Student: The target is a CHRD domain-containing protein from Devosia sp., possibly a single domain of it: MTRTLLAATAVLAFSAVPALAETLKFSADLKGASEVPPTNSAGTGKLEATLDTDSKVFTWTVTYEGLSGDAIGAHFHAGAKGAAGDVVVPIPDPLASPINGNAKLTDDQITQLKGGGWYLNIHTAKFPDGEIRGQVMAAAM

The starting binder is a nanobody: EVQLVESGGGVVQPGGSLRLSCVASRITFSTVAFAWYRQTPGNQRDWLATISSKGTTYYADSVKGRFTVSRDNAKNTVYLQMNSLRPEDTALYYCRDFKYLYWGQGTLVTVSS

Here is the predicted structure of the unmutated complex.
């Protein structure tokens, strides 16, 4: 009686479950008191932005009113509230309200953004170091 | 990377004039605003004048009427014409862009008798 043992090689198939795309929301309220140095500007602004976690595309709309003159620069900066920091994403022209744009972010930039480490500001000729500023914070889903 | 190169500094007597230049490269010059600042040792950089991409100018009170900022888009150059210079105008003068917020390396102006 010869029992032939058939060795069954089990191939473990790893199913790649596609990661679900997630849209993260961010906002900022821009005001002169938040600038470094603070300004007495009557201007206000609002950022509404999204990050698509699959494509890593950050998309923004910035609205503002009551600036001392034309916007001459606008930027996302890396920096804590009350600190000046380096530009991470310059906002291209046109800078008239509403400002719309997007950028693909690096993983390090996404980590900074999700941690509340970015601010947005707007420069004018009267306030060349910045007229209004707001910290970019995660918004409720 | 944006590069801003200031020139035209030197030694001048009180009441004299100088013209500073800032040549910008690796930037779409005609769409960008620029400013002039100055710095004395141990102090922050002080804003002096701004010129928008459209040519609108703005001045600090301390230099209004004596300094004129201008631009030549064909030469990618911003100018600062400084007249009626005073000893307190002695400083290192910097150019700054408003697209990326880079600084030049500065040009020294000395006003002394």
């Amino acid at each position: 009686m010869t029992r032939t043992l058939l060795a069954a090689t089990a191939v473990l198939a790893f199913s790649a479950v596609p990661a679900l795309a997630e849209t993260l929301k961010f906002s900022a309220d821009l005001k002169g008191a938040s600038e470094v140095p603070p300004t007495n500007s009557a201007g206000t602004g609002k950022l509404e932005a999204t990050l698509d976690t699959d494509s890593k595309v950050f998309t923004w709309t910035v609205t503002y009113e009551g600036l001392s003159g034309d916007a001459i620069g606008a930027h996302f900066h890396a920096g804590a509230k009350g600190a000046a920091g380096d530009v991470v994403v310059p906002i291209p022209d046109p800078l008239a309200s509403p400002i719309n744009g997007n950028a693909k972010l690096t993983d390090d930039q996404i980590t900074q953004l999700k941690g509340g480490g970015w601010y947005l500001n707007i420069h004018t000729a009267k306030f060349p170091d910045g007229e209004i500023r707001g910290q970019v914070m995660a918004a409720a889903m | 990377e944006v590069q801003l190169v200031e020139s035209g500094g030197g030694v001048v007597q009180p009441g004299g004039s100088l013209r500073l230049s800032c040549v910008a490269s690796r930037i779409t010059f005609s769409t960008v605003a620029f400013a002039w600042y100055r710095q004395t040792p141990g102090n922050q950089r002080d804003w002096l004048a701004t010129i928008s991409s459209k040519g609108t100018t703005y001045y600090a009170d301390s230099v209004k009427g004596r300094f004129t900022v201008s631009r030549d888009n064909a030469k990618n150059t911003v100018y600062l014409q400084m007249n009626s210079l005073r000893p307190e105008d002695t400083a290192l003068y910097y150019c700054r862009d408003f697209k990326y917020l880079y600084w030049g390396q500065g040009t020294l102006v000395t006003v002394s008798s």

How does it sit?

Tutor: Every structure and binding outcome here is a prediction, with no affinity measurement behind it. Numbering runs sequentially along each chain, with no antibody scheme.

The binder's CDR3 lies against the target's strands and neighbouring loops. Phe98 meets target Ile72, His123 and Pro128, Tyr100 meets Pro90, and Leu101 meets His75, Val87 and His123. The backbones of binder Phe98 and Lys99 hydrogen-bond to target His75, and Arg96 forms a salt bridge with target Asp129. Outside CDR3, binder Trp47 rests on target Pro128, and Tyr58 on Ala125. This design is our first reference, the running best against which a variant is compared.

Student: Binder Leu101 sits against target His75, Val87 and His123. What does L101H do?

Tutor: The modelled interaction gets weaker. Histidine keeps target Val87 and His123 but loses His75. A flat, polar ring probably fills this spot less well than leucine does.

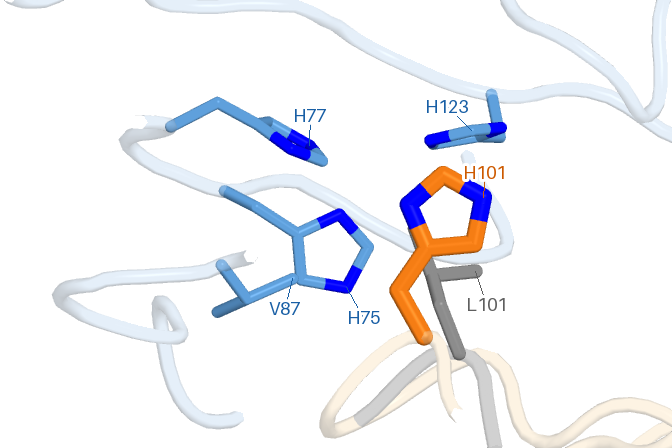
L101H beside target His75, His77, Val87 and His123, with the old side chain gray, the new one orange and the target blue. Each close-up shows one of several predicted models, with close polar atoms joined by dashes; a bond that most other predictions lack is treated as absent in the text.

Student: Binder Tyr100 leans on target Pro90. What about Y100N?

Tutor: Predicted binding is about the same. Asparagine only grazes target His75, Val87 and Pro90, so the ring's contact with the proline seems dispensable.

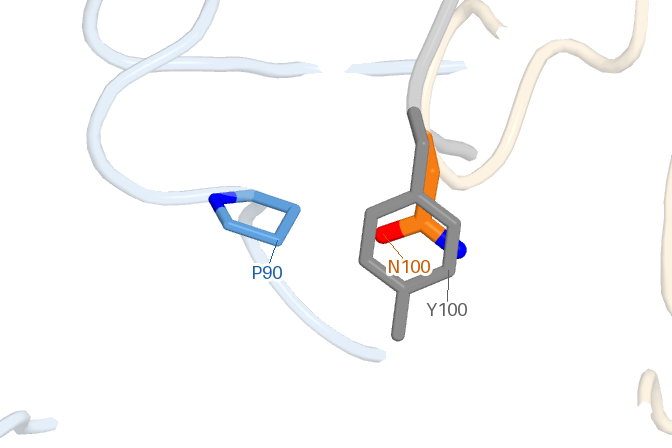
Y100N with target Pro90.

Student: In CDR1, Ala33 just brushes target Ile72. And A33I?

Tutor: It is predicted to bind worse. Isoleucine presses against target Ile72 and Asp93, and binder Tyr58 also reaches Ile72. Added contact need not help, and these contacts don't explain the loss.

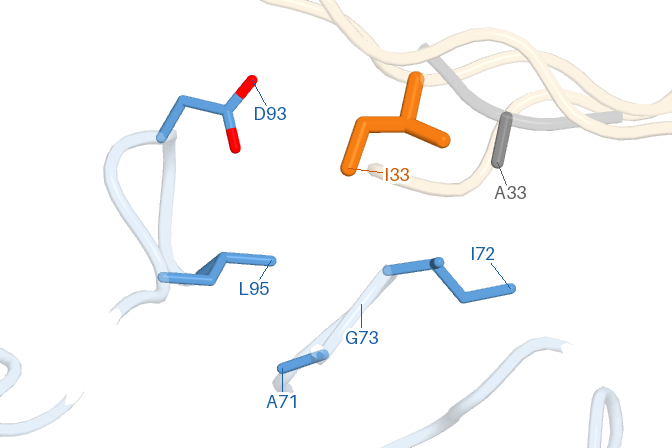
A33I with target Ala71, Ile72, Gly73, Asp93 and Leu95.

Student: Does A33T, a smaller replacement for that alanine near target Ile72, differ?

Tutor: Again the modelled interaction weakens, although threonine makes contact with target Ile72. Both replacements branch at the beta carbon, next to the backbone, which may be awkward here.

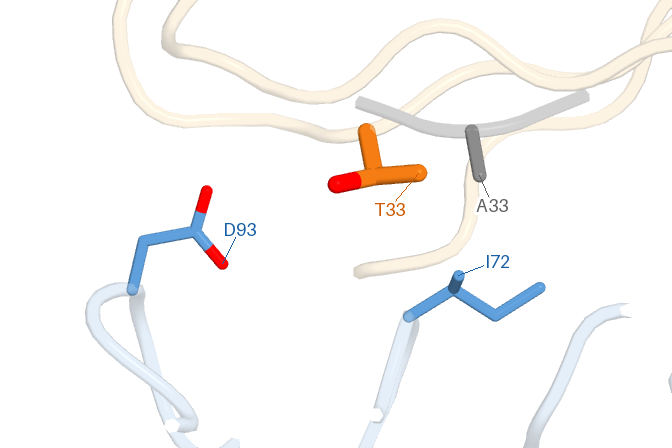
A33T with target Ile72 and Asp93.

Student: Binder Phe98 lies among target Ile72, His123 and Pro128, with its backbone bonded to His75. What happens with F98W?

Tutor: This variant is predicted to bind far worse. It cannot be placed reliably on the target, so there are no new contacts to read. Tryptophan is plausibly too large for the space.

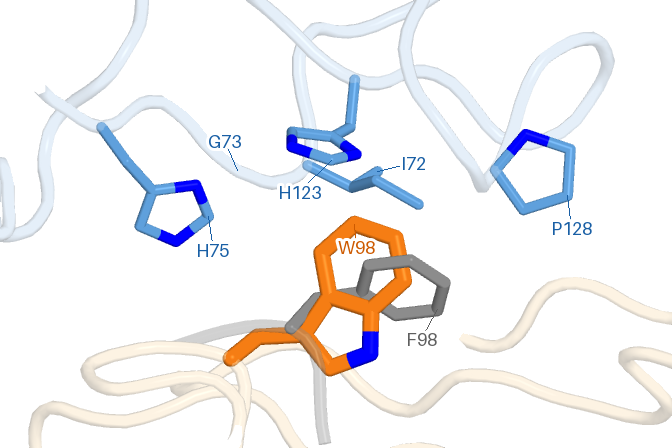
F98W with target Ile72, Gly73, His75, His123 and Pro128.

Student: In CDR2, Tyr58 touches target Ala125. How does Y58A fare?

Tutor: The prediction hardly moves. Alanine still reaches target Ala125, suggesting that the aromatic ring adds little.

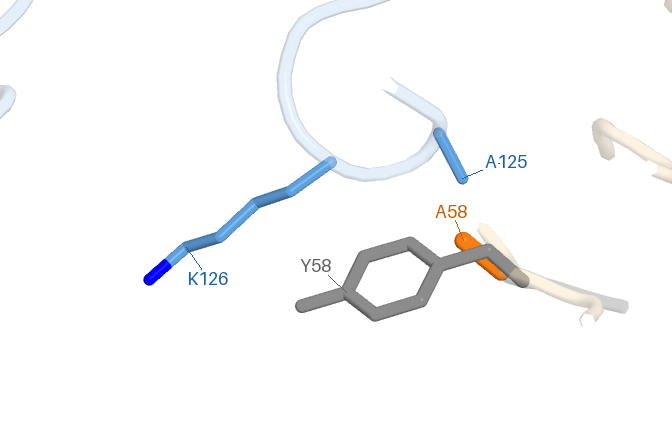
Y58A with target Ala125 and Lys126.

Student: Back at binder Ala33 and its light touch on target Ile72, what about A33W?

Tutor: Modelled binding stays roughly level, with tryptophan lying against target Ile72. Size alone therefore can't account for the earlier losses. Tryptophan has no beta branch, which fits the branching idea without proving it.

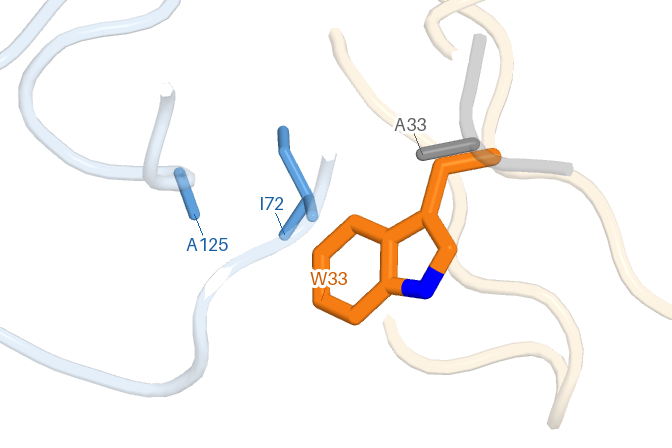
A33W with target Ile72 and Ala125.

Student: L101V shortens the leucine that meets target His75, Val87 and His123. What follows?

Tutor: A weaker modelled interaction. Valine holds target His75 and Val87 but loses His123, probably for lack of reach. A new hydrogen bond from binder Arg96 to the backbone of target Pro128 does not make up for it.

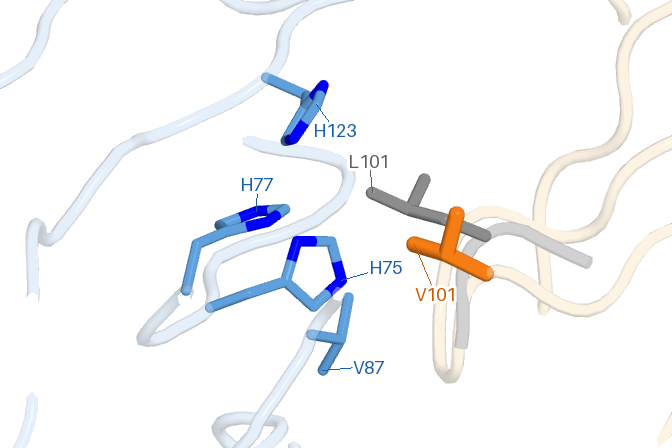
L101V with target His75, His77, Val87 and His123.

Student: And F98I, replacing the ring that contacts target Ile72, His123 and Pro128?

Tutor: The modelled interaction gets stronger, and this becomes the reference. Isoleucine keeps target Ile72, His123 and the backbone bond to His75, but lets go of Pro128. Binder Thr50 gains a hydrogen bond to the backbone of target Ala125, and Lys99 a salt bridge with target Asp93, while Arg96 loses its bridge to Asp129. A more compact side chain may let the binder settle differently.

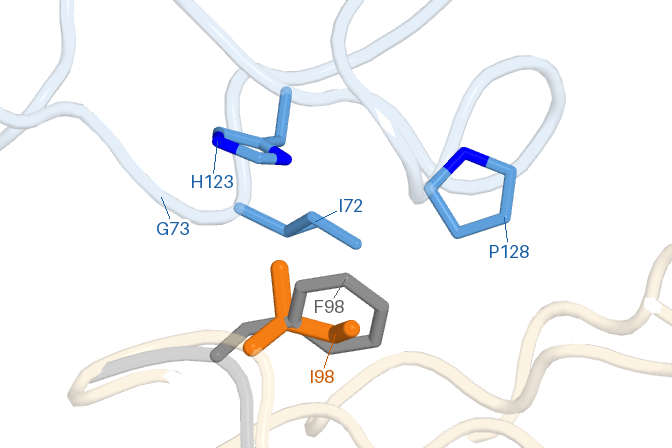
F98I with target Ile72, Gly73, His123 and Pro128.

Student: With Ile98 in place, what does Y100D do to the tyrosine resting on target Pro90?

Tutor: Predicted binding gets worse. Aspartate leaves target Pro90 and only skims His75. Binder Ile98 picks up Pro128 but loses its backbone bond to His75. Since neutral asparagine is tolerated, the charge may be the trouble, though that comparison uses the earlier reference.

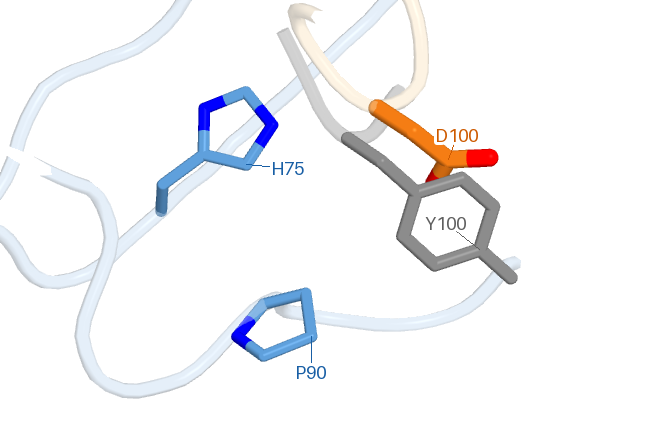
Y100D with target His75 and Pro90.

Student: What if L101N puts an amide where leucine meets target His75, Val87 and His123?

Tutor: The variant is predicted to bind worse. Asparagine retains only target Val87, and binder Tyr100 comes off Pro90. Binder Arg96 bonds to Asp129 and the Pro128 backbone, and Ile98 reaches Pro128, yet these gains apparently cannot replace leucine's nonpolar contact with the histidines.

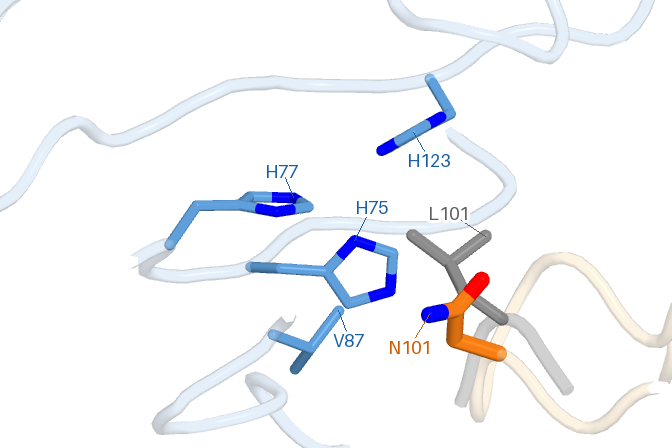
L101N with target His75, His77, Val87 and His123.

Student: In this reference, binder Lys54 forms a salt bridge with target Asp70. How about K54R?

Tutor: The modelled interaction weakens. Arginine keeps the bridge, so the contacts offer no explanation. Preserving a charge does not guarantee an equivalent fit.

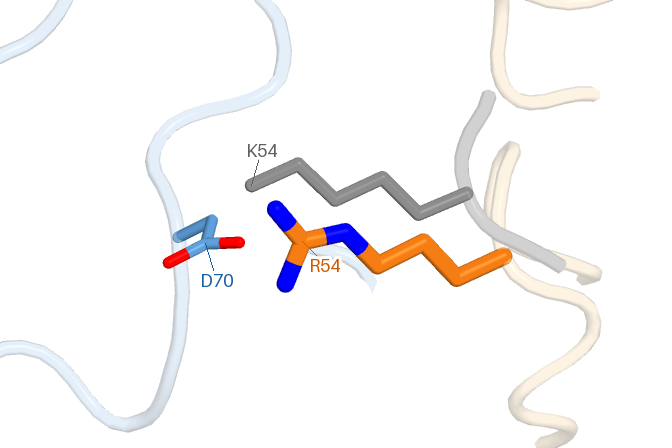
K54R with target Asp70.

Student: Val32 in CDR1 has no lasting contact with the target. What comes of V32T?

Tutor: It is predicted to bind better and joins F98I in the reference. Threonine makes no lasting contact either. Swapping a methyl for a hydroxyl might affect the loop's shape or solvation, but that is conjecture.

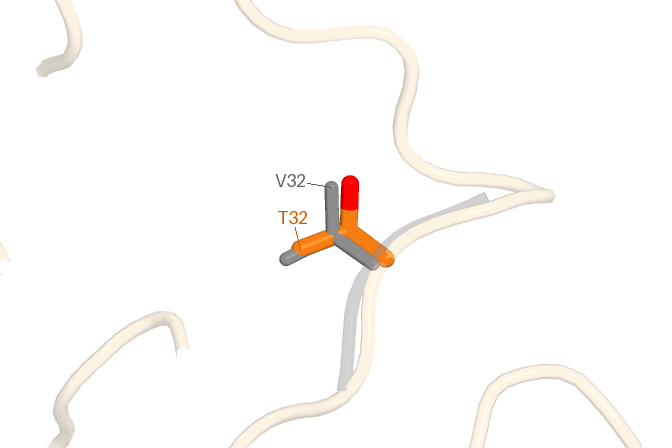
V32T, with no target residue close enough to be drawn.

Student: L101I swaps the leucine against target His75, Val87 and His123 for its isomer. What is the result?

Tutor: The modelled interaction gets much weaker. Like valine, isoleucine keeps target His75 and Val87 and loses His123, while binder Arg96 regains Asp129. Leucine branches farther from the backbone, which may let it span the site, though the contacts don't explain why this drop is so large.

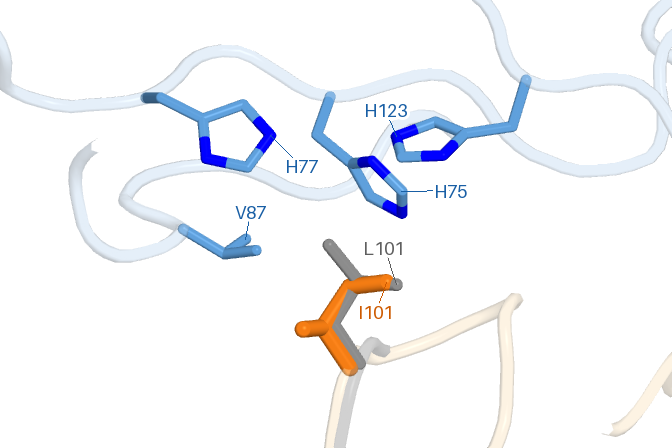
L101I with target His75, His77, Val87 and His123.

Student: Binder Tyr58 now touches target Ala125 and Lys126. What about Y58E?

Tutor: Predicted binding improves, so the reference becomes V32T/Y58E/F98I. Glutamate touches the same residues. A negative charge near target Lys126 could be favorable, which would fit alanine's lack of effect, but no salt bridge appears.

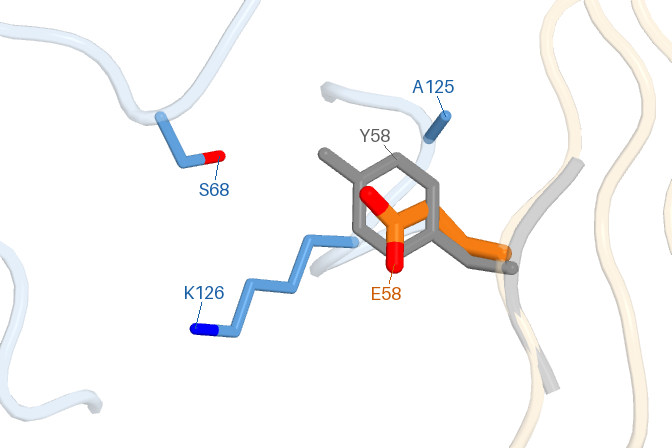
Y58E with target Ser68, Ala125 and Lys126.

Student: Binder Ile98 contacts target Ile72 and His123 and bonds to His75 through its backbone. And I98V?

Tutor: There is little change in modelled binding, and isoleucine stays. Valine preserves those contacts, and binder Ala35 now meets target Pro128. A compact aliphatic side chain seems sufficient.

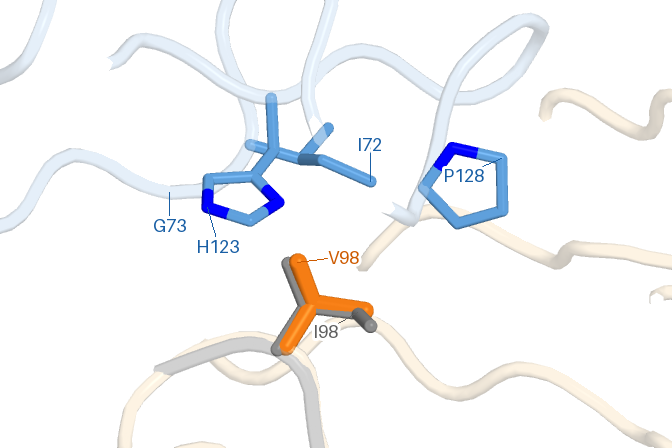
I98V with target Ile72, Gly73, His123 and Pro128.

Student: Binder Thr50 rests on target Ala125 and hydrogen-bonds to its backbone. What does T50S do?

Tutor: It is predicted to bind about as well, so the reference stands. Serine keeps both interactions, and binder Ala35 again reaches target Pro128. Threonine's methyl appears unnecessary.

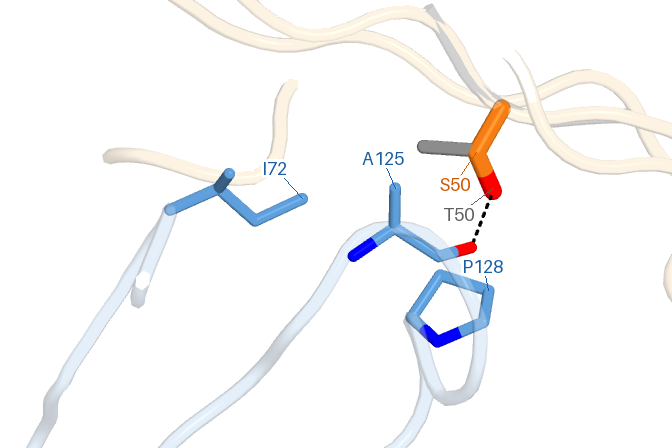
T50S with target Ile72, Ala125 and Pro128.

Student: Binder Lys99 has a salt bridge to target Asp93 and a backbone bond to His75. How does K99R fare?

Tutor: The modelled interaction is essentially unchanged, and lysine stays. Arginine maintains both bonds, so either positive side chain seems to serve here, unlike at binder position 54.

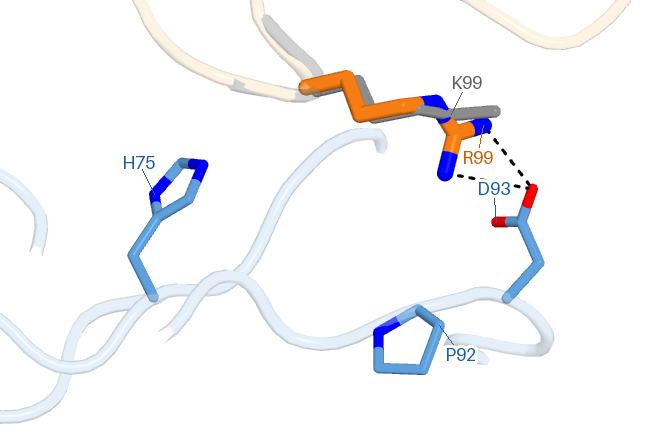
K99R with target His75, Pro92 and Asp93.

Student: Which design is best overall?

Tutor: V32T/Y58E/F98I, which is predicted to bind far better than the start and has a confidently modelled interface: EVQLVESGGGVVQPGGSLRLSCVASRITFSTTAFAWYRQTPGNQRDWLATISSKGTTEYADSVKGRFTVSRDNAKNTVYLQMNSLRPEDTALYYCRDIKYLYWGQGTLVTVSS

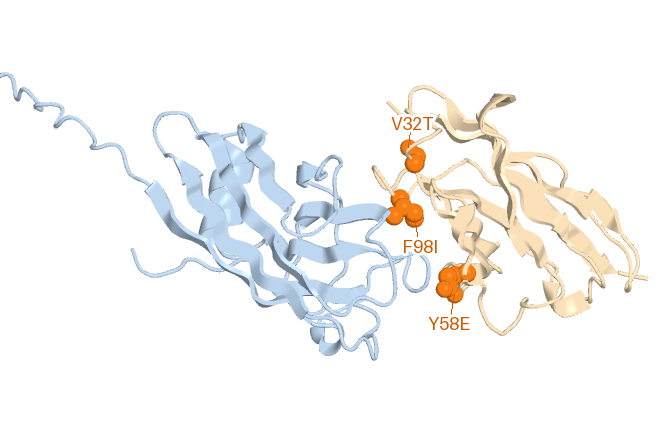
The final complex, with the target pale blue, the binder pale orange and the side chains that differ from the start as orange spheres.

Student: So what does this target want from a binder?

Tutor: The predictions favor a closely fitted CDR3. They prefer leucine at binder position 101, spanning target His75, Val87 and His123, and isoleucine or valine at 98, against Ile72 and His123. The backbone at 98 and 99 bonds to target His75, and lysine or arginine at 99 pairs with Asp93.

Around that core, they favor serine or threonine at binder position 50 for the target's Ala125 backbone, lysine at 54 for Asp70, glutamate at 58 near Lys126, and threonine at 32, away from the target. Binder Trp47 and Tyr37 meet target Pro128 and Asp129 in the final model, though neither is varied.

The predictions disfavor tryptophan at binder position 98 and every tested replacement for Leu101, especially isoleucine. They also count against aspartate at 100, arginine at 54, and isoleucine or threonine at 33.